# A minibinder against NADPH azoreductase, edit by edit

The starting design was a helical minibinder of 93 residues that laid three helices and a loop against its target, NADPH azoreductase.

Target sequence: MYALTMKNVVAIIGSATASSANHKLMEYLRSEARDIFQVMLYERLKTLPHFDPDLSLEQTPSEIVELRNLIQDADGVIISTPEYLFSIPSGLKNAIEWCVTTTVFSGKPLGIITASTSGIKGHEELQLIMRTLMATFTPETTLLIQGIKGKIDACGTIIDIQTRESLQRFIIALFSLIDARIH

Starting design: SPPTKADKKLQEELFESYVPYALELLDVFNGKKKIDEVPNFDQELLQRVKKNKAAKELLIAMKSFLFYVVANNIEITKEELKEALKEILKKKQ

A model of the two together, with the target as the first chain:
């Protein structure tokens, strides 16, 4: 396989269910981006231990070390998440808390997709969190998709034209961000 | 072991860039600025910092403090934030 020069992107899915709209979006995105960058879906948020600050620097659980290494080694990260109770889901918040004492997100090219019924508050919260962790993202690598259930059919096809166009622009913008990174 | 002269120089360069950035984020937290008005932090400086143990430790300490302020909805003035970050610099040097 000839991926030595192809960029690797980790897509962290904030919903834990395989049938979620955010999962379907990332499957679509992975397929659309197949000639641009490789996307690995990370779907194990619900299995992570609860954040414990005493273990953040020493004796860190292996699942957390694995997550940190995955982010560290990726050329870019996508976070694709619903909004739960006006905020990001607890599993996503937990994973991010485990990373505060590291630099895995510092300067990391990042795309944010919030796909939910509304998503406004969670989308704003996540941007503030990830800016505080010093991830690199732009308005073009952030995307709020409201009313997501009406935009994806049962087969996982994105039926809304404007959403498809937004995802295509997002992919190109994220690639440009990754490509501009000094390494 | 304590930072070398070169380590301290990089720590000071990091501090000088981080303080304005942290103040921008405080304005966003307090509703005075939108997040898309805050530019990304200097990516080349971050790469140099991540390769230097002393500067990396300083970055983690400053970032963790700001995260604590944000996560706990702590009211802090810009002057208080600057002073807190300066104390963190002193402790790491």
């Amino acid at each position: 396989m000839y991926a030595l020069t192809m960029k690797n992107v980790v897509a962290i899915i904030g919903s834990a269910t395989a049938s979620s709209a955010n999962h379907k979006l990332m499957e679509y995105l992975r397929s659309e981006a197949r000639d641009i960058f490789q996307v690995m879906l990370y779907e194990r948020l619900k299995t992570l231990p609860h954040f414990d600050p005493d273990l953040s620097l020493e004796q860190t659980p292996s699942e957390i070390v694995e997550l940190r290494n995955l982010i560290q080694d990726a050329d870019g990260v996508i976070i694709s998440t619903p909004e739960y109770l006006f905020s990001i889901p607890s599993g996503l918040k937990n994973a991010i808390e485990w990373c505060v004492t590291t630099t895995v997100f510092s300067g990391k090219p990042l795309g944010i997709i919030t796909a939910s019924t509304s998503g406004i508050k969670g989308h704003e919260e996540l941007q503030l969190i990830m800016r505080t962790l010093m991830a690199t993202f732009t308005p073009e690598t952030t995307l709020l998709i409201q009313g997501i259930k009406g935009k994806i059919d049962a087969c996982g096809t994105i039926i809304d034209i404007q959403t498809r166009e937004s995802l295509q622009r997002f992919i190109i913008a994220l690639f440009s961000l990754i490509d501009a990174r000094i390494h | 072991s304590p930072p070398t002269k070169a380590d301290k120089k990089l720590q000071e360069e990091l501090f000088e860039s981080y303080v304005p950035y942290a103040l921008e984020l405080l304005d966003v937290f307090n509703g005075k600025k939108k997040i898309d008005e805050v530019p990304n932090f200097d990516q080349e400086l971050l790469q140099r910092v991540k390769k230097n143990k002393a500067a990396k430790e300083l970055l983690i300490a400053m970032k963790s403090f700001l995260f604590y302020v944000v996560a706990n909805n702590i009211e802090i003035t810009k002057e208080e934030l600057k002073e807190a970050l300066k104390e963190i610099l002193k402790k790491k040097q």

Binder Y21, L25, I35, V38 and N40 gathered around target R131, while binder Y18, F41, L46 and L59 surrounded target M134. From helix 3, binder K63 hydrogen-bonded to the target backbone, and binder F67 rested on a largely nonpolar patch. All structures and binding effects described here were predicted by computation, and none was measured at the bench.

Each mutant was made from the best design so far, called the baseline, and compared with it.

## 1. F41I

The loop edit F41I ranked lower than the baseline. Isoleucine touched target M134 as phenylalanine had, and binder Y21 gained a contact with that methionine, so no lost partner explained the result. Aromatic rings pair well with methionine sulfur, and the smaller, branched side chain may have fitted less well.

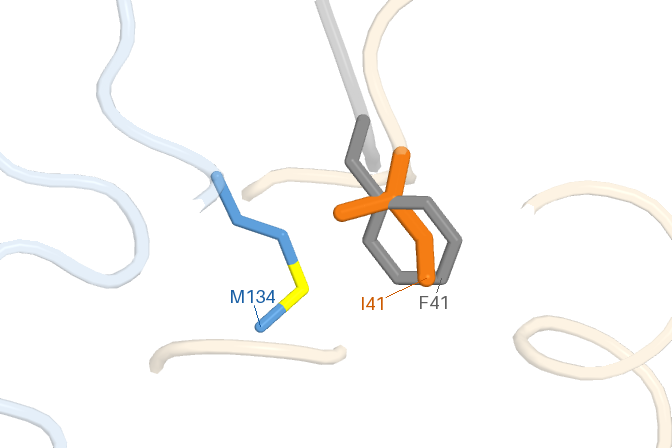
F41I beside target M134, with the old side chain in gray, the new one in orange and the target in blue. The close-ups each come from a single predicted structure, whose polar contacts are dashed; the text goes by what most predictions agree on, which may be fewer bonds.

## 2. K50H

With K50H, in helix 2, the modelled interaction got weaker. Lysine had hydrogen-bonded to the backbone of target T103 and S106, though it lay near the like charge of target R181. Histidine avoided that repulsion and still touched T103, but kept only the bond to S106. Its rigid ring may have adapted poorly to this target loop.

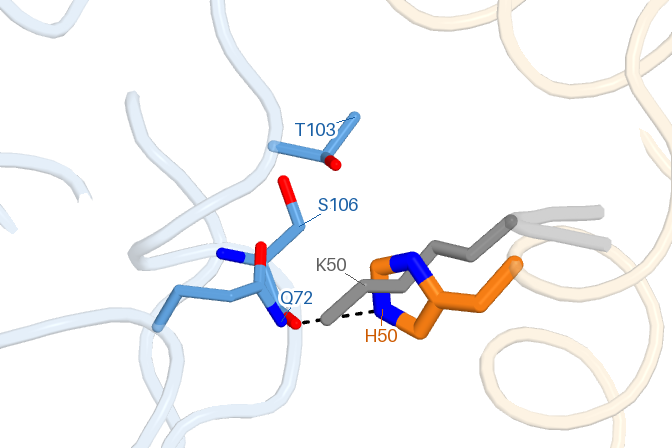
K50H with target Q72, T103 and S106.

## 3. I35Q/L46F

I35Q/L46F was a poorer predicted binder. In the binder's loop, I35 had lain against target Q127, L128 and R131, and glutamine formed hydrogen bonds to Q127 and R131. In helix 2, F46 added target G107 to the leucine's partners, S106 and M134. Meanwhile binder Y21 lost its packing against target R131, and binder K50 let go of target T103. These losses may have outweighed the new bonds, though neither edit was tested alone.

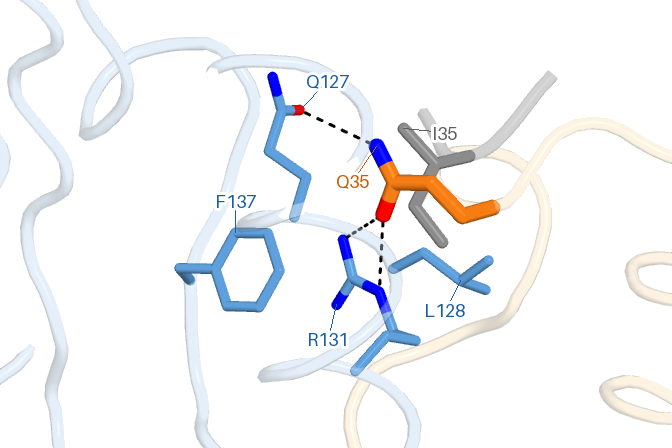
I35Q with target Q127, L128, R131 and F137.

## 4. Y21Q/K50Q

The mutant Y21Q/K50Q ranked lower. In helix 1, Y21 had both leaned on target R131 and bonded to its backbone, whereas glutamine only grazed it. Binder Q50 hydrogen-bonded to target T103 but no longer to S106. Loss of the tyrosine was a plausible cause, although either edit could have contributed.

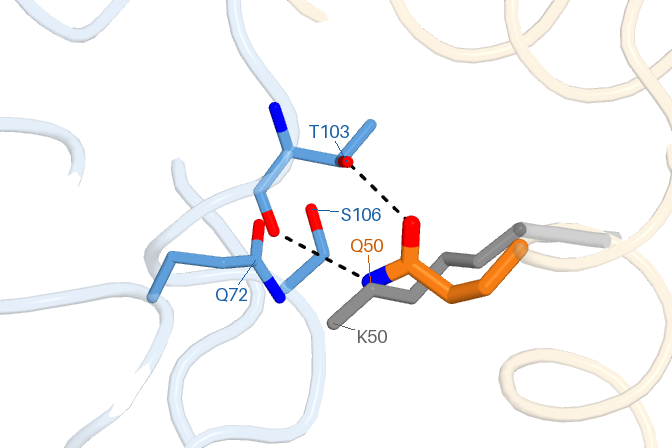
K50Q with target Q72, T103 and S106.

## 5. V38E/K56F

Combining V38E and K56F weakened the modelled interaction. In the loop, E38 stayed against target R131 and gained a backbone hydrogen bond to it, but the opposite charges formed no salt bridge. In helix 3, F56 touched target T103 as lysine had. Binder K50 drifted from target T103 toward S106, and binder F67 exchanged target T132 for E97, leaving T132 to binder V70. No single change clearly accounted for the decline.

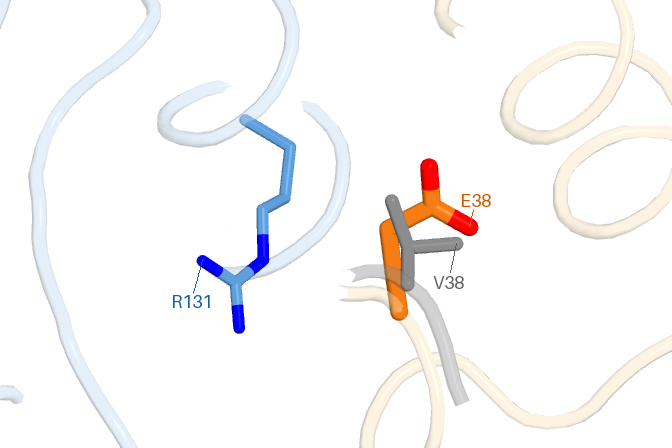
V38E beside target R131.

## 6. L46F/F67L

L46F/F67L ranked far lower. Binder F67 had spanned target V100, I129, T132 and L133, and leucine reached only V100 and T132. Binder F46 gained target G107 but left M134, and binder K50 lost its bonds to the target backbone. Poorer coverage of the nonpolar patch probably mattered, but L46F had appeared in another lower-ranked mutant and may have shared the cost.

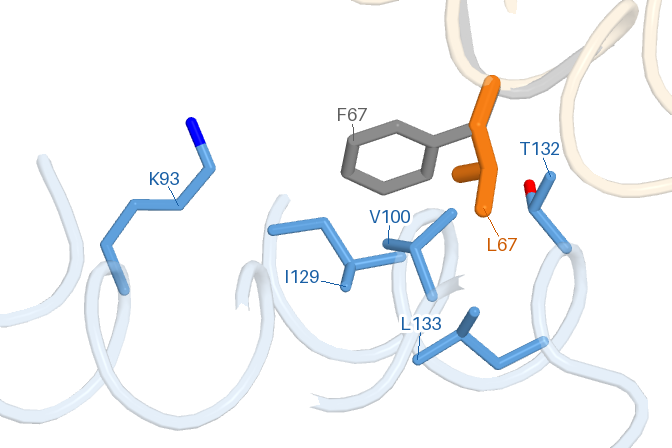
F67L with target K93, V100, I129, T132 and L133.

## 7. E44K

After E44K, in helix 2, the ranking was essentially unchanged, and the edit was not kept. Glutamate had no lasting contact with the target, and lysine merely brushed target H183. The position seemed too peripheral for even a charge reversal to matter.

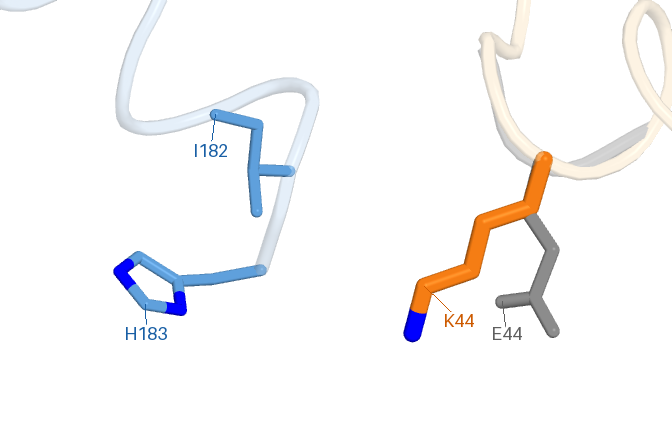
E44K near target I182 and H183.

## 8. K56L/V70A

The helix 3 edits K56L/V70A gave a poorer predicted binder. Leucine kept the lysine's contact with target T103, alanine gave up the valine's faint touch on target L128, and binder I60 slipped off target T102. As in mutant 5, a nonpolar residue at position 56 found no new partner, but its effect could not be separated from that of the accompanying edit.

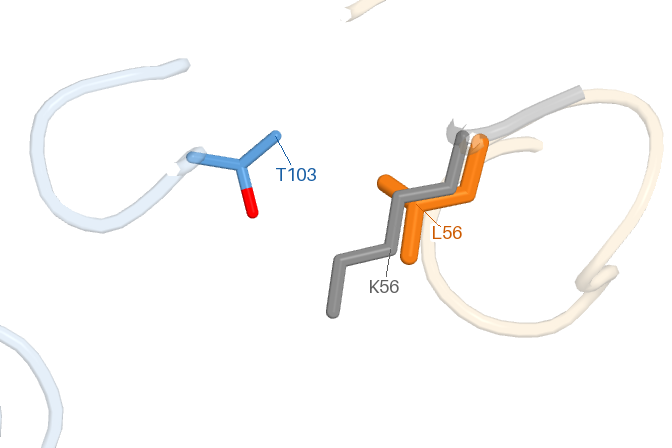
K56L beside target T103.

## 9. L14F

With L14F, in helix 1, the modelled interaction got stronger, and this mutant became the baseline. Leucine had made no persistent contact, whereas phenylalanine reached target M134. The gain probably came from enclosing that methionine more fully, with another aromatic ring joining binder Y18 and F41.

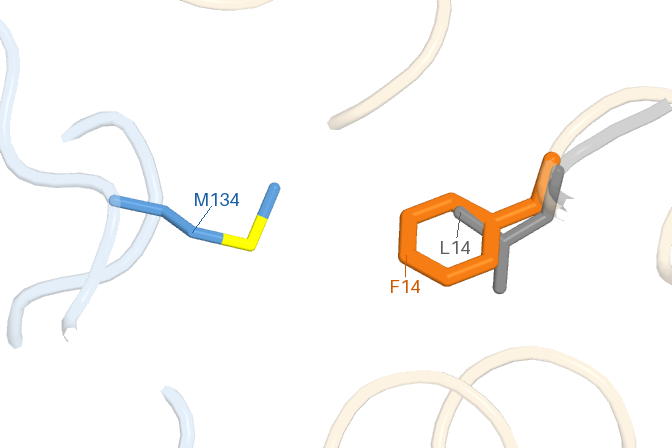
L14F beside target M134.

## 10. Q43T/K63D

Q43T/K63D ranked lower than the new baseline. There, Q43 in helix 2 had hydrogen-bonded to target T136, and threonine kept the contact without the bond. Binder K63 had bonded to the backbone of target V100 and T102 and lain along L133, while aspartate touched only target M134, which binder F14 no longer reached. A short carboxylate cannot donate hydrogen bonds to backbone carbonyls, which offered one likely reason for the pair's decline.

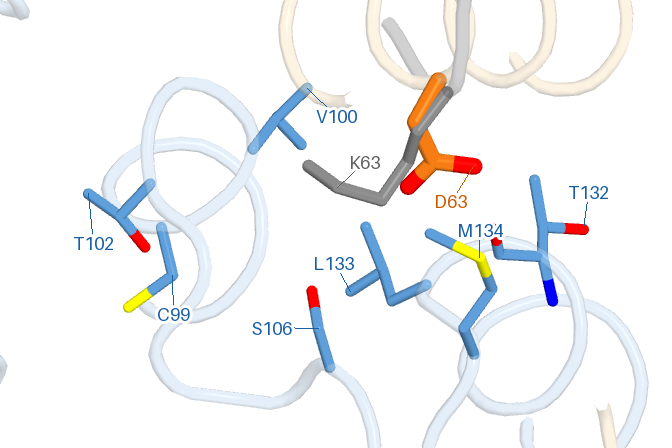
K63D with target residues including V100, T102, L133 and M134.

## 11. N40D/L66M

The modelled interaction weakened with N40D/L66M. In the loop, N40 had linked target R131 to the backbone of target F137 through hydrogen bonds. Aspartate made a salt bridge with R131 but, lacking the amide, lost the bond to F137. In helix 3, M66 hardly reached target T132, where leucine had rested, and binder Y21 lost its packing against R131. The new charge pair apparently did not repay these losses.

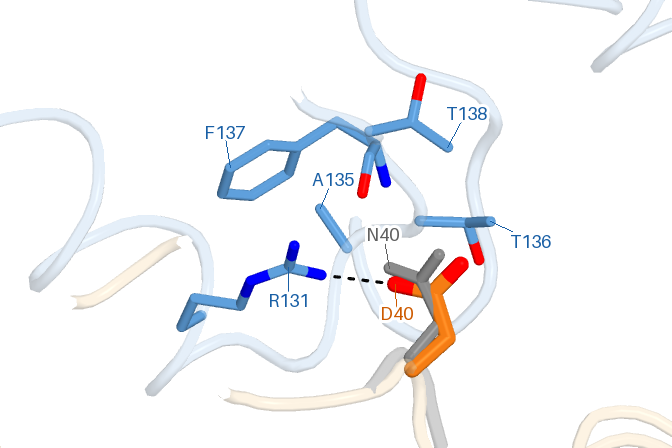
N40D with target R131, A135, T136, F137 and T138.

## 12. L25F

The single edit L25F, in helix 1, produced a far poorer predicted binder. Phenylalanine kept the leucine's contacts with target R131 and T132 and added L128, so the contacts did not explain the fall. The ring may have been too bulky for the space between the binder and target helices.

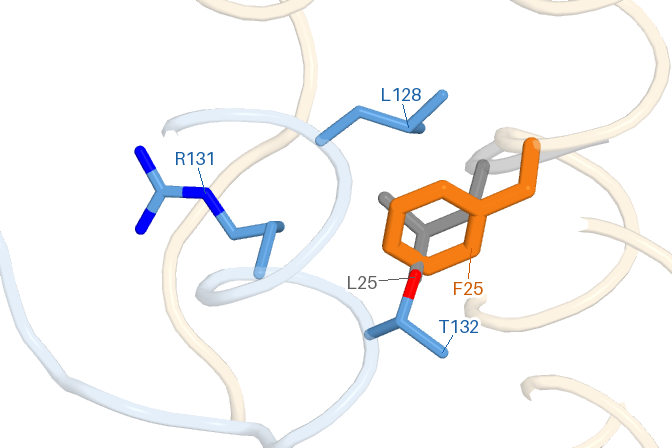
L25F with target L128, R131 and T132.

## 13. K50L/K91E

K50L/K91E ranked higher, and both edits joined L14F in the baseline. Leucine replaced the lysine's backbone hydrogen bonds with packing against target T103 and S106, and removed a positive charge near target R181. Binder V38 also gained a backbone hydrogen bond to target R131.

The mutants with histidine or glutamine at position 50 had shed the same charge and ranked lower, so leucine's nonpolar fit may have been important. Binder position 91, in helix 4, had no steady target contact before or after, though an indirect contribution remained possible.

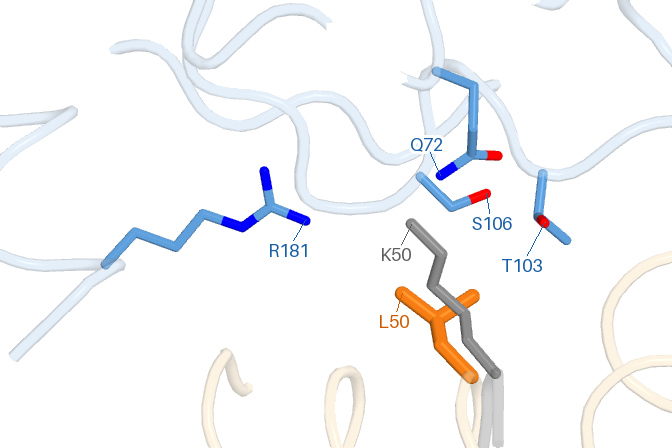
K50L with target Q72, T103, S106 and R181.

## 14. F67Y

F67Y left the modelled interaction about as strong as before and was not carried forward. Tyrosine kept target V100 and T132 but traded nonpolar I129 and L133 for E97. Binder L25 gained target L128 and binder S64 bonded to the backbone of target V100, while binder V38 and I60 lost packing against target R131 and T102, respectively. Gains and losses appeared to cancel.

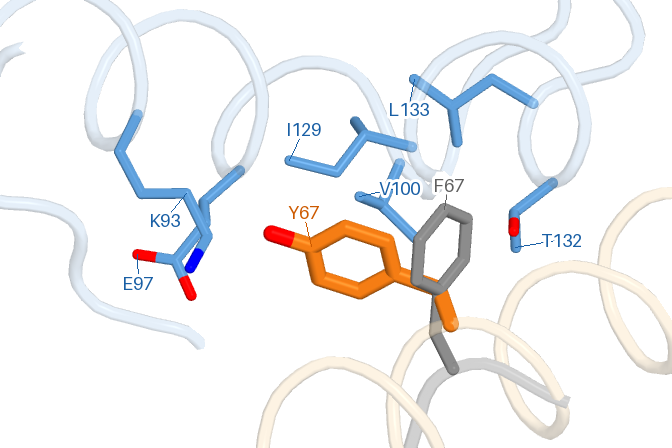
F67Y with target K93, E97, V100, I129, T132 and L133.

## 15. L59M/A71M

The helix 3 pair L59M/A71M made a better predicted binder and was kept. Binder M59 retained target M134 and extended to T103. Binder A71 had lacked a steady partner, whereas methionine reached target K93 and I129. Binder F67 moved from target T132 toward I96, and binder L25, S64, V38 and I60 shifted as in mutant 14. Since those shared shifts had brought no net gain there, the reach of the long, flexible methionines seemed the likelier explanation, although neither edit was isolated.

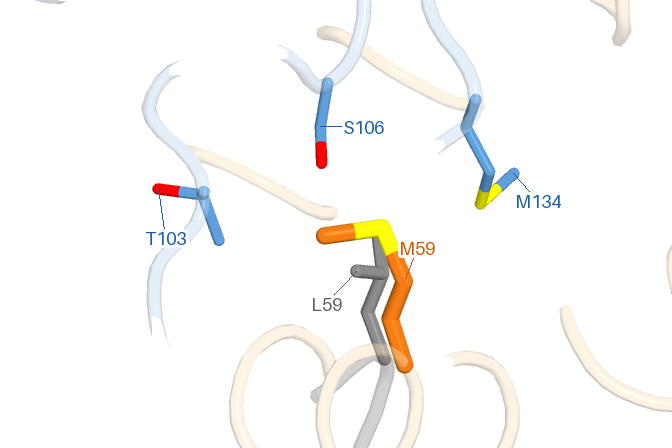
L59M with target T103, S106 and M134.

## The resulting design

Mutant 15 was the best design overall. It carried L14F/K50L/L59M/A71M/K91E, ranked far higher than the start and had a confidently predicted interface.

Final sequence: SPPTKADKKLQEEFFESYVPYALELLDVFNGKKKIDEVPNFDQELLQRVLKNKAAKELMIAMKSFLFYVVMNNIEITKEELKEALKEILKEKQ

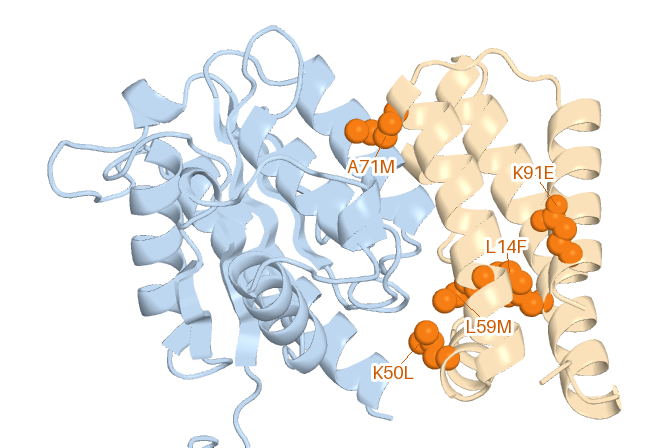
The final complex, with the target in pale blue, the binder in pale orange and side chains that differ from the start as orange spheres.

## What this target wanted from a binder

The predictions favored an aromatic enclosure for target M134, built from binder F14, Y18 and F41, with single edits supporting phenylalanine at 14 and 41. Around target R131, they favored keeping binder Y21, aliphatic side chains at 25, 35 and 38, and the amide of N40. Helix 3 fared best with a long hydrogen-bond donor at 63 and an aromatic ring at 67, where phenylalanine and tyrosine ranked alike. On the evidence of paired edits, leucine at binder 50 and methionine at 59 suited the target loop around T103, and methionine at binder 71 extended the interface to target K93 and I129.

The clearest things to avoid in the predictions were a bulky ring at binder 25 and loss of the ring at 41. Mutants with acids at binder 38, 40 or 63, glutamine at 21 or 35, phenylalanine at 46, nonpolar residues at 56 or leucine at 67 also ranked lower, always alongside another edit. Overall, the predictions favored adding nonpolar contact where there seemed to be room, while preserving the hydrogen bonds from binder Y21, N40 and K63 to the target backbone.